The target is a DUF465 domain-containing protein from Thermodesulfobacteriales.

Target sequence, possibly one domain of the protein: MDKELIRQYAEKNPEIRELFERHQSLERELENLLRRVYLTSEEEIRKKQIQKEKLALKDRIYALIKREGG

Starting antibody Fv, numbered sequentially along each chain: VH: QVQLVQSGAEVKKPGSSVKVSCKASGGTFSDLIISWVRQAPGQGLEWMGRILPVDDYTNYAQKFQGRVTITADKSTSTAYMELSSLRSEDTAVYYCARLLDDDKLFTYSLDYWGQGTLVTVSS VL: DIQMTQSPSSVSASVGDRVTITCRASQGILKQLAWYQQTPGKAPKLLIYAASILQSGVPSRFSGSGSGTDFTLTISSLQPEDFATYYCQQTFGLPFTFGPGTKVDIK

Modelled complex:
């Protein structure tokens, strides 16, 4: 439903596709970090970096879709 | 369960600034995205901006760009919204709310809200 | 900015009535729409997100539908606590604009 509509735009637009694939990769990395019982200080920093980048990517993806008329 | 508690009502003169606080509890503050929404008396809701406190990453509605500053203090789990060059039309209740970033649905929503802060701008 | 409109601006209804509120976006927003309930003197409360997903703790008499530009909030059987103002909000593009609201009053 929701991600499937985004994938349809990604199929048509290489810039959207690159951003969406990056977001999906970061989502998987975050899931792997959250499965751990304990995170090192370096892993905590990485978690925060992922959170910010995922938010920025989602905003950018929607900005590109908005430019194409939704 | 996240709770958001805001600072008290304020009366301001035109041309001055106001800074409203929003203290979060019941969650990890650095993981929260805090949005600010205002509501003039008898009017609808108006989205102003948001912050991700962990990186001070902000986005503002263009209408408020240059007048609004949203900040966060992680040591006190408190977000702030400062609005400068106040005018009478800035009289409103100002709300903070958590913006939930749902990765499964690829969507956003405002799922927890503060109680609101009335700011009155009058000469 | 994406403009949101709502219809009707107000409705008078009785307990037990079916109430339908519509929201329209100035451009396609996929399913990136939330609905909020606000009673006088209180903060808004999230009812529905992603156009049709009920927030936890919201009664099943509330439902949402739509995609693209046209969206509907339905209250299948109005209860006394449902007299309030209802707002839609698009969450597709910054700034995340709200509709002007629909007031549901007791008849």
């Amino acid at each position: 439903m929701d991600k499937e509509l985004i994938r349809q735009y990604a199929e048509k637009n290489p810039e959207i596709r690159e951003l969406f694939e990056r977001h999906q990769s970061l989502e998987r990395e975050l899931e792997n970090l959250l499965r751990r019982v304990y995170l090192t200080s370096e892993e905590e920093i990485r978690k925060k970096q992922i959170q910010k980048e995922k938010l920025a990517l989602k905003d950018r993806i929607y900005a590109l879709i908005k430019r194409e008329g939704g | 369960q996240v709770q958001l508690v805001q600072s008290g009502a304020e009366v301001k003169k035109p041309g001055s600034s106001v800074k409203v606080s929003c203290k979060a509890s019941g969650g990890t503050f650095s993981d929260l995205i805090i949005s600010w929404v205002r509501q003039a008396p008898g009017q609808g809701l108006e989205w102003m901006g948001r912050i991700l406190p962990v990186d001070d990453y902000t986005n503002y509605a263009q209408k408020f760009q240059g007048r609004v500053t949203i900040t966060a203090d992680k040591s006190t789990s408190t977000a702030y919204m400062e609005l400068s060059s106040l005018r009478s039309e800035d009289t409103a209740v100002y709300y903070c709310a958590r913006l939930l970033d749902d990765d499964k649905l690829f969507t956003y929503s405002l799922d927890y809200w503060g109680q609101g802060t009335l700011v009155t701008v009058s000469s | 900015d994406i403009q949101m409109t709502q219809s009707p601006s107000s409705v008078s209804a009785s307990v037990g009535d079916r109430v339908t509120i519509t929201c329209r976006a100035s451009q396609g927003i996929l399913k990136q729409l939330a609905w909020y309930q606000q009673t006088p003197g209180k903060a808004p409360k999230l009812l529905i997100y992603a156009a049709s997903i009920l927030q936890s703790g919201v009664p099943s008499r509330f439902s949402g539908s739509g995609s693209g530009t046209d969206f509907t909030l339905t209250i299948s059987s109005l209860q006394p606590e449902d007299f309030a103002t209802y707002y839609c909000q698009q969450t597709f593009g910054l700034p995340f604009t709200f509709g002007p609201g629909t007031k549901v009053d007791i008849k």

All structures and outcomes here come from a structure prediction model, and none has been tested experimentally.

What does VH D55→L + VH Y108→G do to the starting design, our first template? VH D55 in CDR-H2 rests against target K52, while VH Y108 in CDR-H3 lies on target L55 and K58 and hydrogen bonds to D59. (Residues without VH or VL are always the target's.) The pair is predicted to be strongly deleterious, with no reliable binding mode. Losing a whole ring and an acid beside a lysine could both contribute.

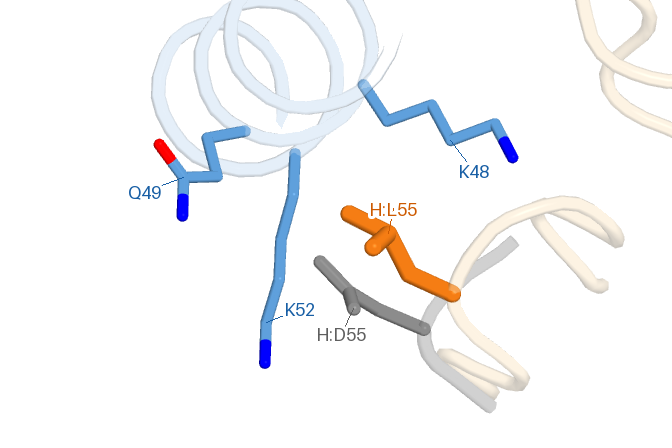
VH D55→L near target K48, Q49 and K52, with the old side chain gray, the new one orange and the target blue. Dashes in these pictures mark polar contacts in a single prediction; the text follows the consensus of the predictions, so the two can differ.

How does VH I33→R + VH N59→R + VH D102→S fare? VH I33 in CDR-H1 sits on L55, VH N59 in CDR-H2 grazes D59, and the backbone of VH D102 in CDR-H3 bonds to K58. The candidate ranks far lower and cannot be placed with confidence. Adding two arginines and removing an acid probably suits this lysine-rich surface poorly.

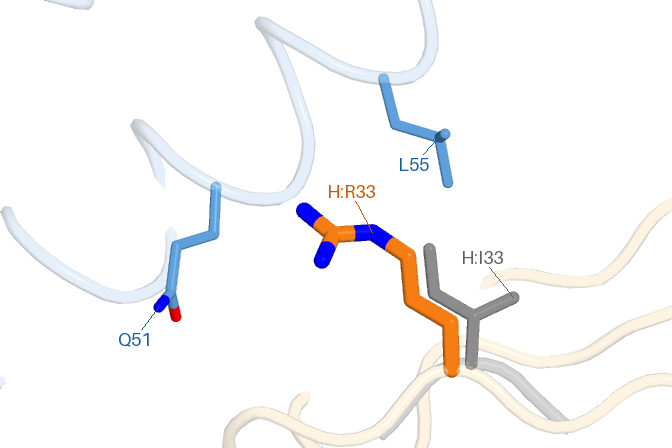
VH I33→R with target Q51 and L55.

What about VH S30→N + VH D55→F + VL F92→R? VH S30 brushes K48, VH D55 meets K52, and VL F92 in CDR-L3 covers Y62, I65 and K66. Binding is predicted to weaken sharply, and the pose is uncertain. One plausible cause is the arginine, which replaces a hydrophobic ring with positive charge beside K66.

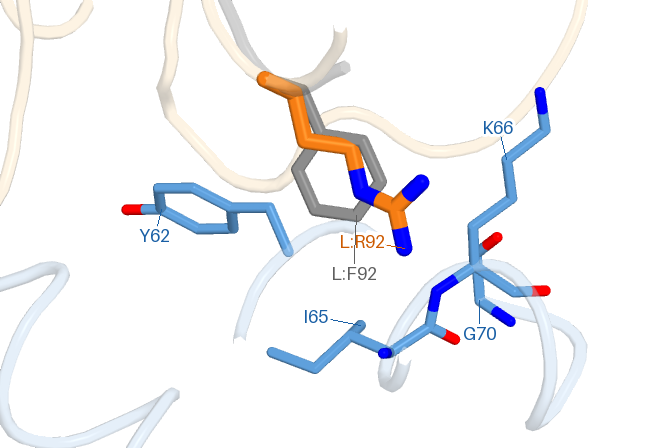
VL F92→R with target Y62, I65, K66 and G70.

Does VH K104→E + VL L94→F change the picture? VH K104 in CDR-H3 only skims K3, and VL L94 in CDR-L3 leans on D59. This candidate scores above the template and replaces it. The glutamate stays peripheral, near M1 and K3, and the phenylalanine keeps the D59 contact. VH Y57 gains a hydrogen bond to D59, while VH T107 loses its backbone bond to K58. Reversing the charge near K3 may help, as may the larger ring.

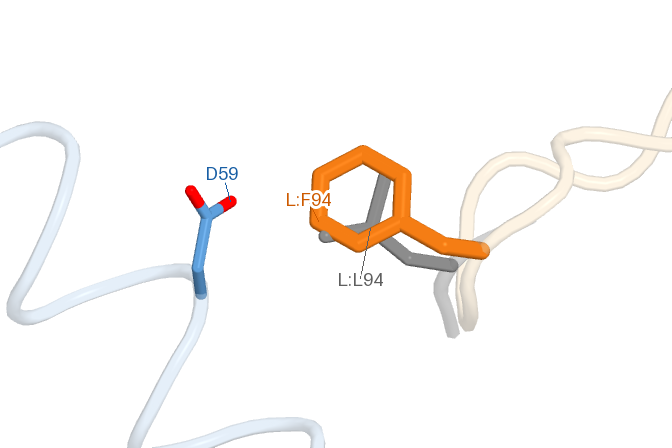
VL L94→F with target D59.

What happens with VH N59→Y + VH F106→I + VL F92→Y? VH N59 hardly reaches D59, VL F92 covers the patch around I65, and VH F106 in CDR-H3 nestles among I6, F20, H23, K58, I61 and Y62. The set is predicted to be highly deleterious, leaving no dependable pose. Isoleucine may be too short to fill the pocket that the ring occupied.

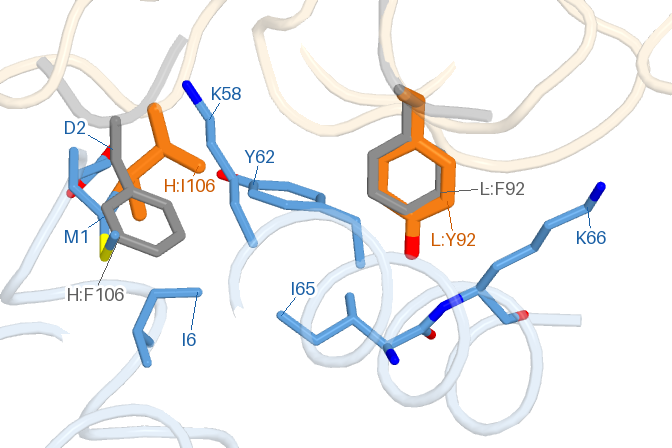
VH F106→I + VL F92→Y with target residues including I6, K58, Y62, I65 and K66.

What comes of VH L105→F + VL L30→F? VH L105 in CDR-H3 lightly touches M1 and D2, and VL L30 in CDR-L1 contacts L5 and Y62. The candidate ranks lower. VH F105 merely grazes D2, while VL F30 reaches L5, Y9, I65 and G70. Elsewhere, VH Y57 leaves K52 and VH D103 loses its salt bridge to K58, so the extra bulk may shift the fit.

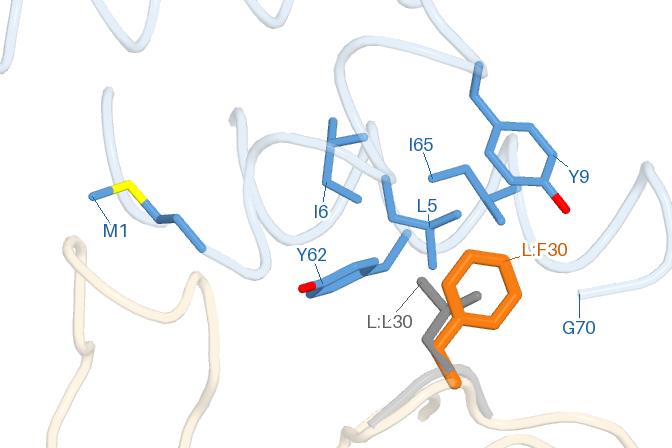
VL L30→F with target residues including L5, Y9, Y62, I65 and G70.

How does CDR-H3 respond to VH D102→Q + VH D103→G + VH L105→F? VH D102 bonds to K58 through its backbone, VH D103 pairs with K54 and K58 despite lying near E27, and VH L105 skims M1 and D2. The result is expected to be a much weaker binder. All three new residues make only glancing contact, and VH D31 loses its bond to Q51, though VH T107 regains K58. Removing acids that face lysines is the likely cost.

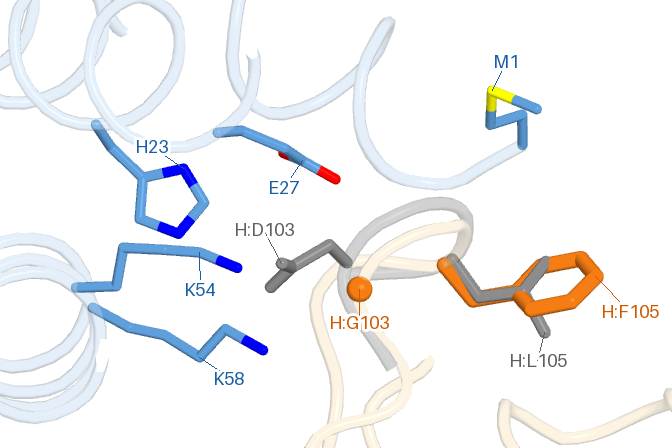
VH D103→G + VH L105→F with target M1, H23, E27, K54 and K58.

What is the effect of VH D31→T + VH Y57→F + VL K31→M? VH D31 in CDR-H1 pairs with K47 and bonds to Q51. VH Y57 in CDR-H2 lies along K52, L55 and A56 and bonds to D59, and VL K31 in CDR-L1 brushes M1. The combination is predicted to be neutral, so the template stays. Threonine and phenylalanine provide packing without those polar bonds, while methionine settles against M1 and D2 and adds a backbone bond to D2. Gains and losses may cancel.

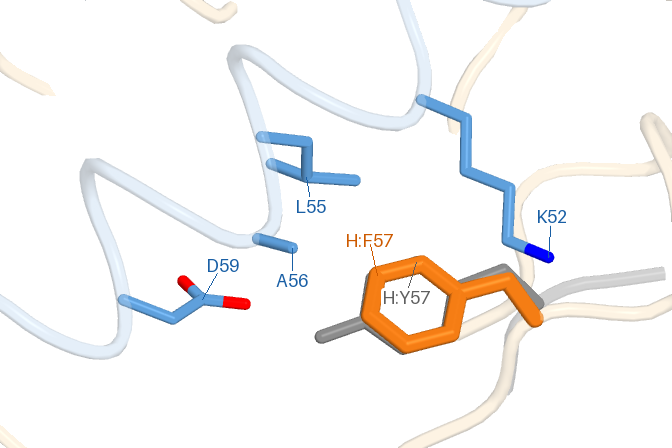
VH Y57→F with target K52, L55, A56 and D59.

What does VL Q32→V do alone? This CDR-L1 glutamine both presses against Y62 and hydrogen bonds to it. The substitution is predicted to strengthen binding and enters the template. Valine keeps the packing without the bond, suggesting that a compact nonpolar group serves here at least as well as a flexible amide that must shed water to bind.

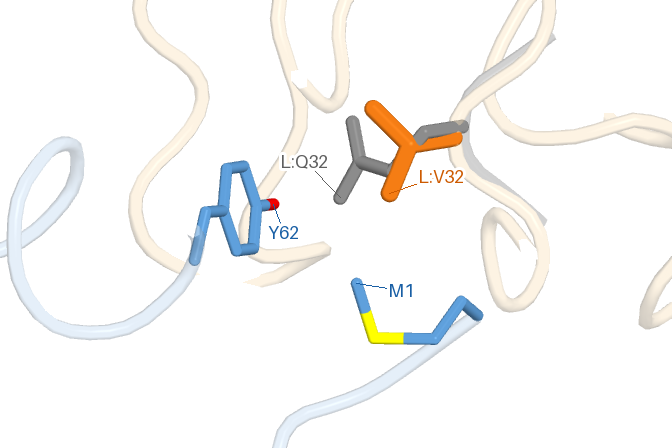
VL Q32→V with target M1 and Y62.

Where does VH Y108→F + VL V32→Q + VL F94→P land? VH Y108 contacts L55, K58 and Y62 and bonds to D59, VL V32 meets Y62, and VL F94 meets D59. The candidate ranks about level, and the template is unchanged. VH F108 keeps the packing but loses the bond. The restored glutamine bonds to D2 and Y62, and the backbones of VL P94 and VL G93 bond to K66. These additions may offset the losses.

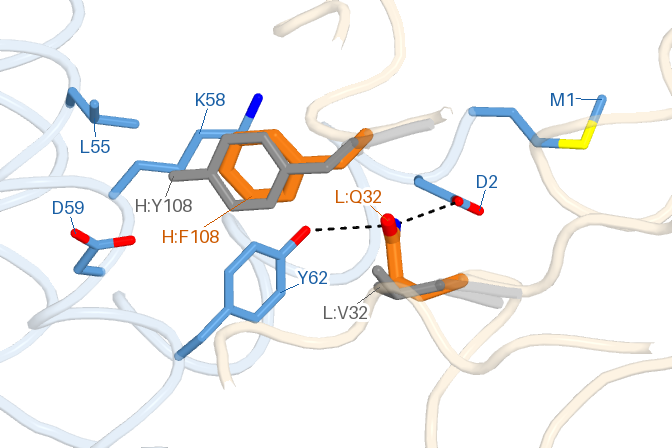
VH Y108→F + VL V32→Q with target M1, D2, L55, K58, D59 and Y62.

How about VH Y57→H + VH D101→E + VH F106→L? VH Y57 lines K52, L55 and A56, VH D101 in CDR-H3 forms a salt bridge with K58, and VH F106 fills its pocket. This scores far below the template. Glutamate preserves the bridge, but histidine makes no lasting contact, and leucine no longer reaches F20, H23 or I61. Other CDR-H2 contacts also slip. The underfilled pocket and loosened CDR-H2 probably share the blame.

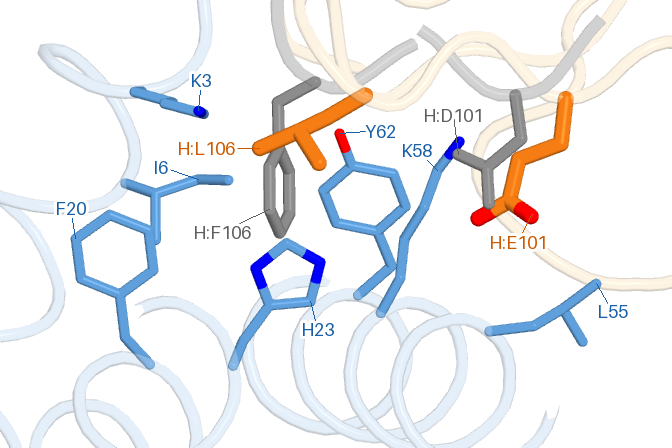
VH F106→L + VH D101→E with target residues including I6, F20, H23, L55 and K58.

What follows from VH R50→S + VL G28→L? VH R50 in CDR-H2 rests on L55 and forms a salt bridge with D59, while VL G28 in CDR-L1 just reaches G69 and G70. Predicted binding is much weaker. Serine falls out of contact, and leucine only grazes Y9, I65 and G69. Losing the arginine's charge pair seems the main problem, though replacing a glycine could also strain its loop.

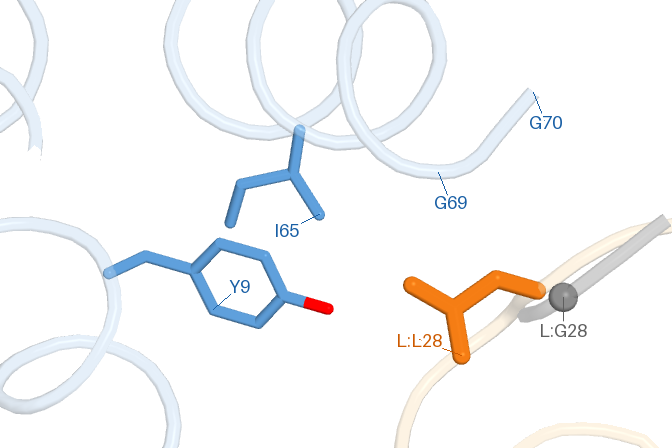
VL G28→L with target Y9, I65, G69 and G70.

Does VH L105→D + VL I29→V + VL F96→Y make a difference? VH L105 skims M1 and D2, while VL I29 in CDR-L1 and VL F96 in CDR-L3 have no stable target contact. The trio is predicted to be beneficial and is carried forward. Aspartate brushes D2, tyrosine brushes D59, and valine stays clear. VH Y108 gains a bond to the L55 backbone, but VH Y57 leaves A56 and VH D103 loses its bridge to K58. These contacts do not readily explain the gain.

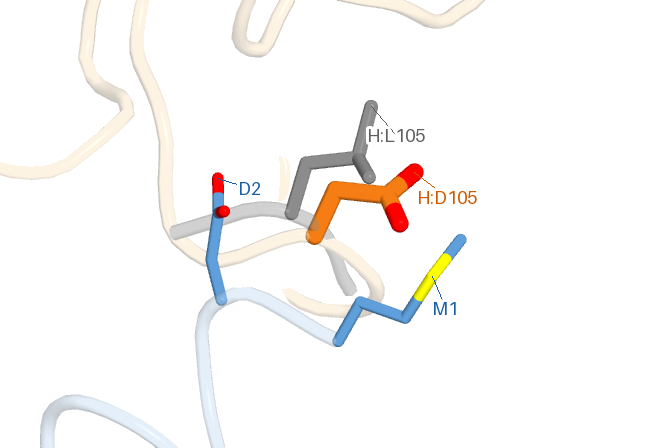
VH L105→D with target M1 and D2.

What does VH L32→F + VH P53→V + VL F94→L yield? VH L32 in CDR-H1 and VH P53 in CDR-H2 make no regular contact with the target, and VL F94 lies against D59. The candidate is expected to be a weaker binder. Both new VH residues remain out of contact, the leucine scarcely reaches D59, and VH Y108 loses its bond to the L55 backbone. Reduced packing or altered loop shapes could be responsible.

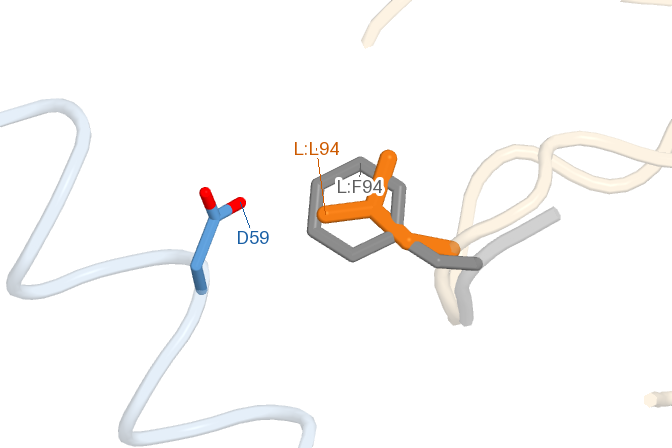
VL F94→L with target D59.

How does VH L100→V + VH S109→Y + VL G93→A compare? None of the original residues, two in CDR-H3 and one in CDR-L3, consistently touches the target. The candidate ranks higher and becomes the template. Only alanine makes a new contact, against K66. It may also stiffen its loop, and the VH substitutions may shape CDR-H3 indirectly, but their contributions cannot be separated.

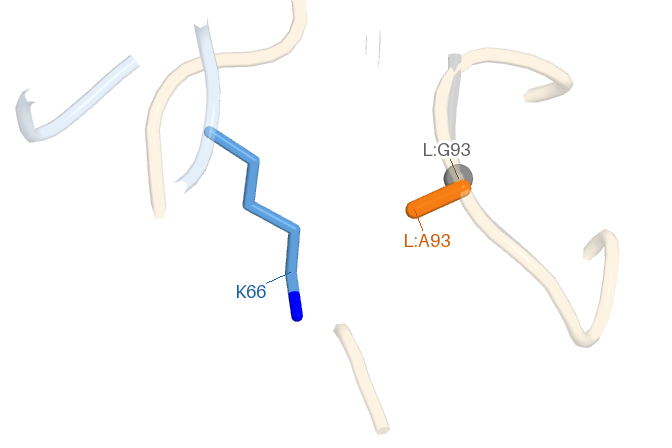
VL G93→A with target K66.

What results from VH Y108→R + VL F92→L? VH Y108 spans L55, K58 and Y62 and bonds to D59 and the L55 backbone, while VL F92 covers Y62, I65 and K66. The pair is predicted to weaken binding. Arginine forms a salt bridge with D59 but leaves L55, and leucine retains only Y62. VH F106 also loses I61. The new charge pair apparently cannot make up for two broad rings.

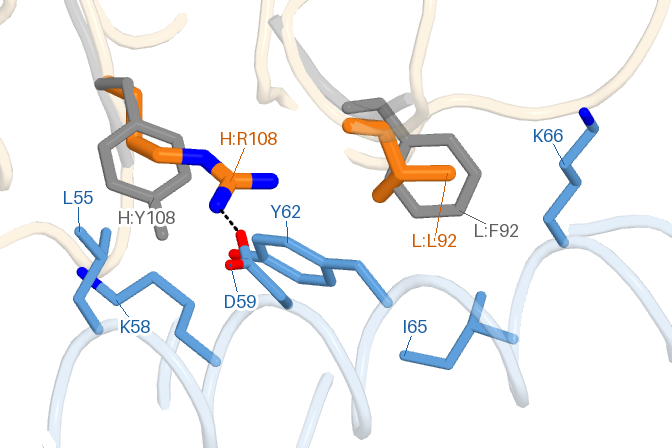
VH Y108→R + VL F92→L with target L55, K58, D59, Y62, I65 and K66.

And VH D105→A + VL F92→Y? In this template, VH D105 packs against M1 and bonds to its backbone, and VL F92 occupies its usual patch. The prediction is essentially unchanged, and the template is kept. Alanine gives up M1, while tyrosine holds Y62 and K66, loses I65 and bonds to the K66 backbone. Tyrosine thus seems tolerable here, which points to the VH substitutions in the earlier candidate combining it with VH F106→I.

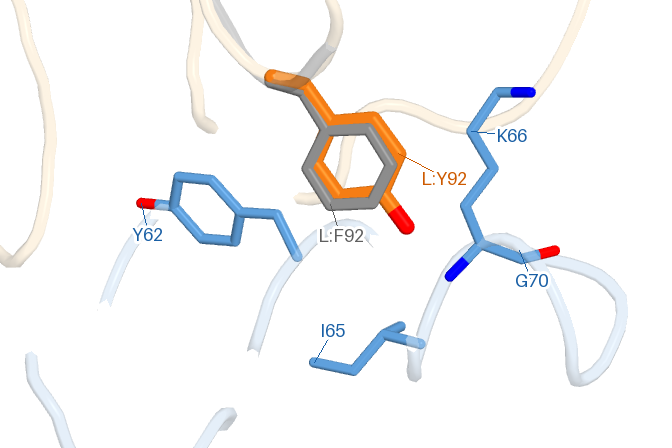
VL F92→Y with target Y62, I65, K66 and G70.

How does VH R50→T + VH L52→I + VL F92→L turn out? VH R50 pairs with D59, its CDR-H2 neighbor VH L52 contacts K52 and L55, and VL F92 covers Y62, I65 and K66. The candidate ranks far lower, with no trustworthy pose. The lost salt bridge and smaller VL side chain are plausible causes, consistent with earlier candidates.

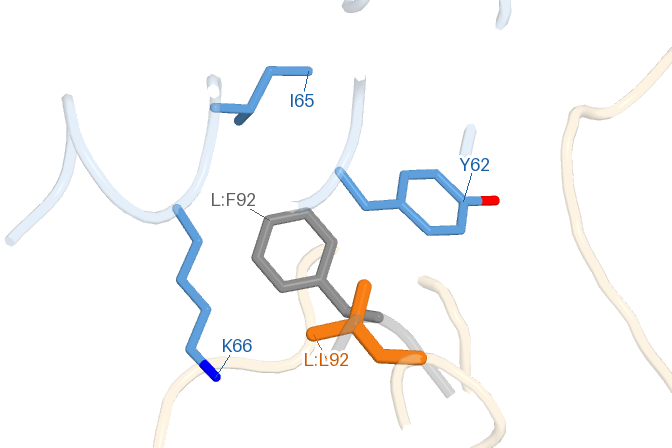
VL F92→L with target Y62, I65 and K66.

The best design overall carries VH L100→V + VH K104→E + VH L105→D + VH S109→Y + VL I29→V + VL Q32→V + VL G93→A + VL L94→F + VL F96→Y. It ranks far above the start and has a confidently predicted interface.

Final sequence: VH: QVQLVQSGAEVKKPGSSVKVSCKASGGTFSDLIISWVRQAPGQGLEWMGRILPVDDYTNYAQKFQGRVTITADKSTSTAYMELSSLRSEDTAVYYCARLVDDDEDFTYYLDYWGQGTLVTVSS VL: DIQMTQSPSSVSASVGDRVTITCRASQGVLKVLAWYQQTPGKAPKLLIYAASILQSGVPSRFSGSGSGTDFTLTISSLQPEDFATYYCQQTFAFPYTFGPGTKVDIK

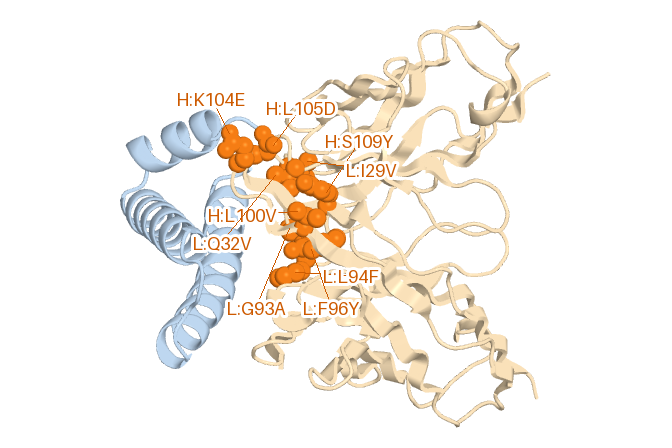
The final complex, with the target pale blue, the binder pale orange and side chains that differ from the start as orange spheres.

The predictions favor an aromatic core with well-placed charges around it, although most evidence comes from combined substitutions. The core is phenylalanine at VH 106, in the pocket lined by I6, F20, H23 and I61, with further rings at VH 108 over L55, K58 and Y62 and at VL 92 over Y62 and K66. VH I33, VH L52 and VH Y57 add packing on L55. Arginine at VH 50 answers D59, while acids at VH 101 and VH 103 answer K58 and K54.

At the edges, the predictions favor valine at VL 32 against Y62, the one substitution tested alone. Alanine at VL 93 and phenylalanine at VL 94 accompany gains, whereas the hydroxyls of VH Y57 and VH Y108 appear negotiable. They disfavor replacing the core rings with nonaromatic side chains, shortening VH R50, stripping the acids at VH 102 and VH 103 together, and adding positive charge near the target's lysines.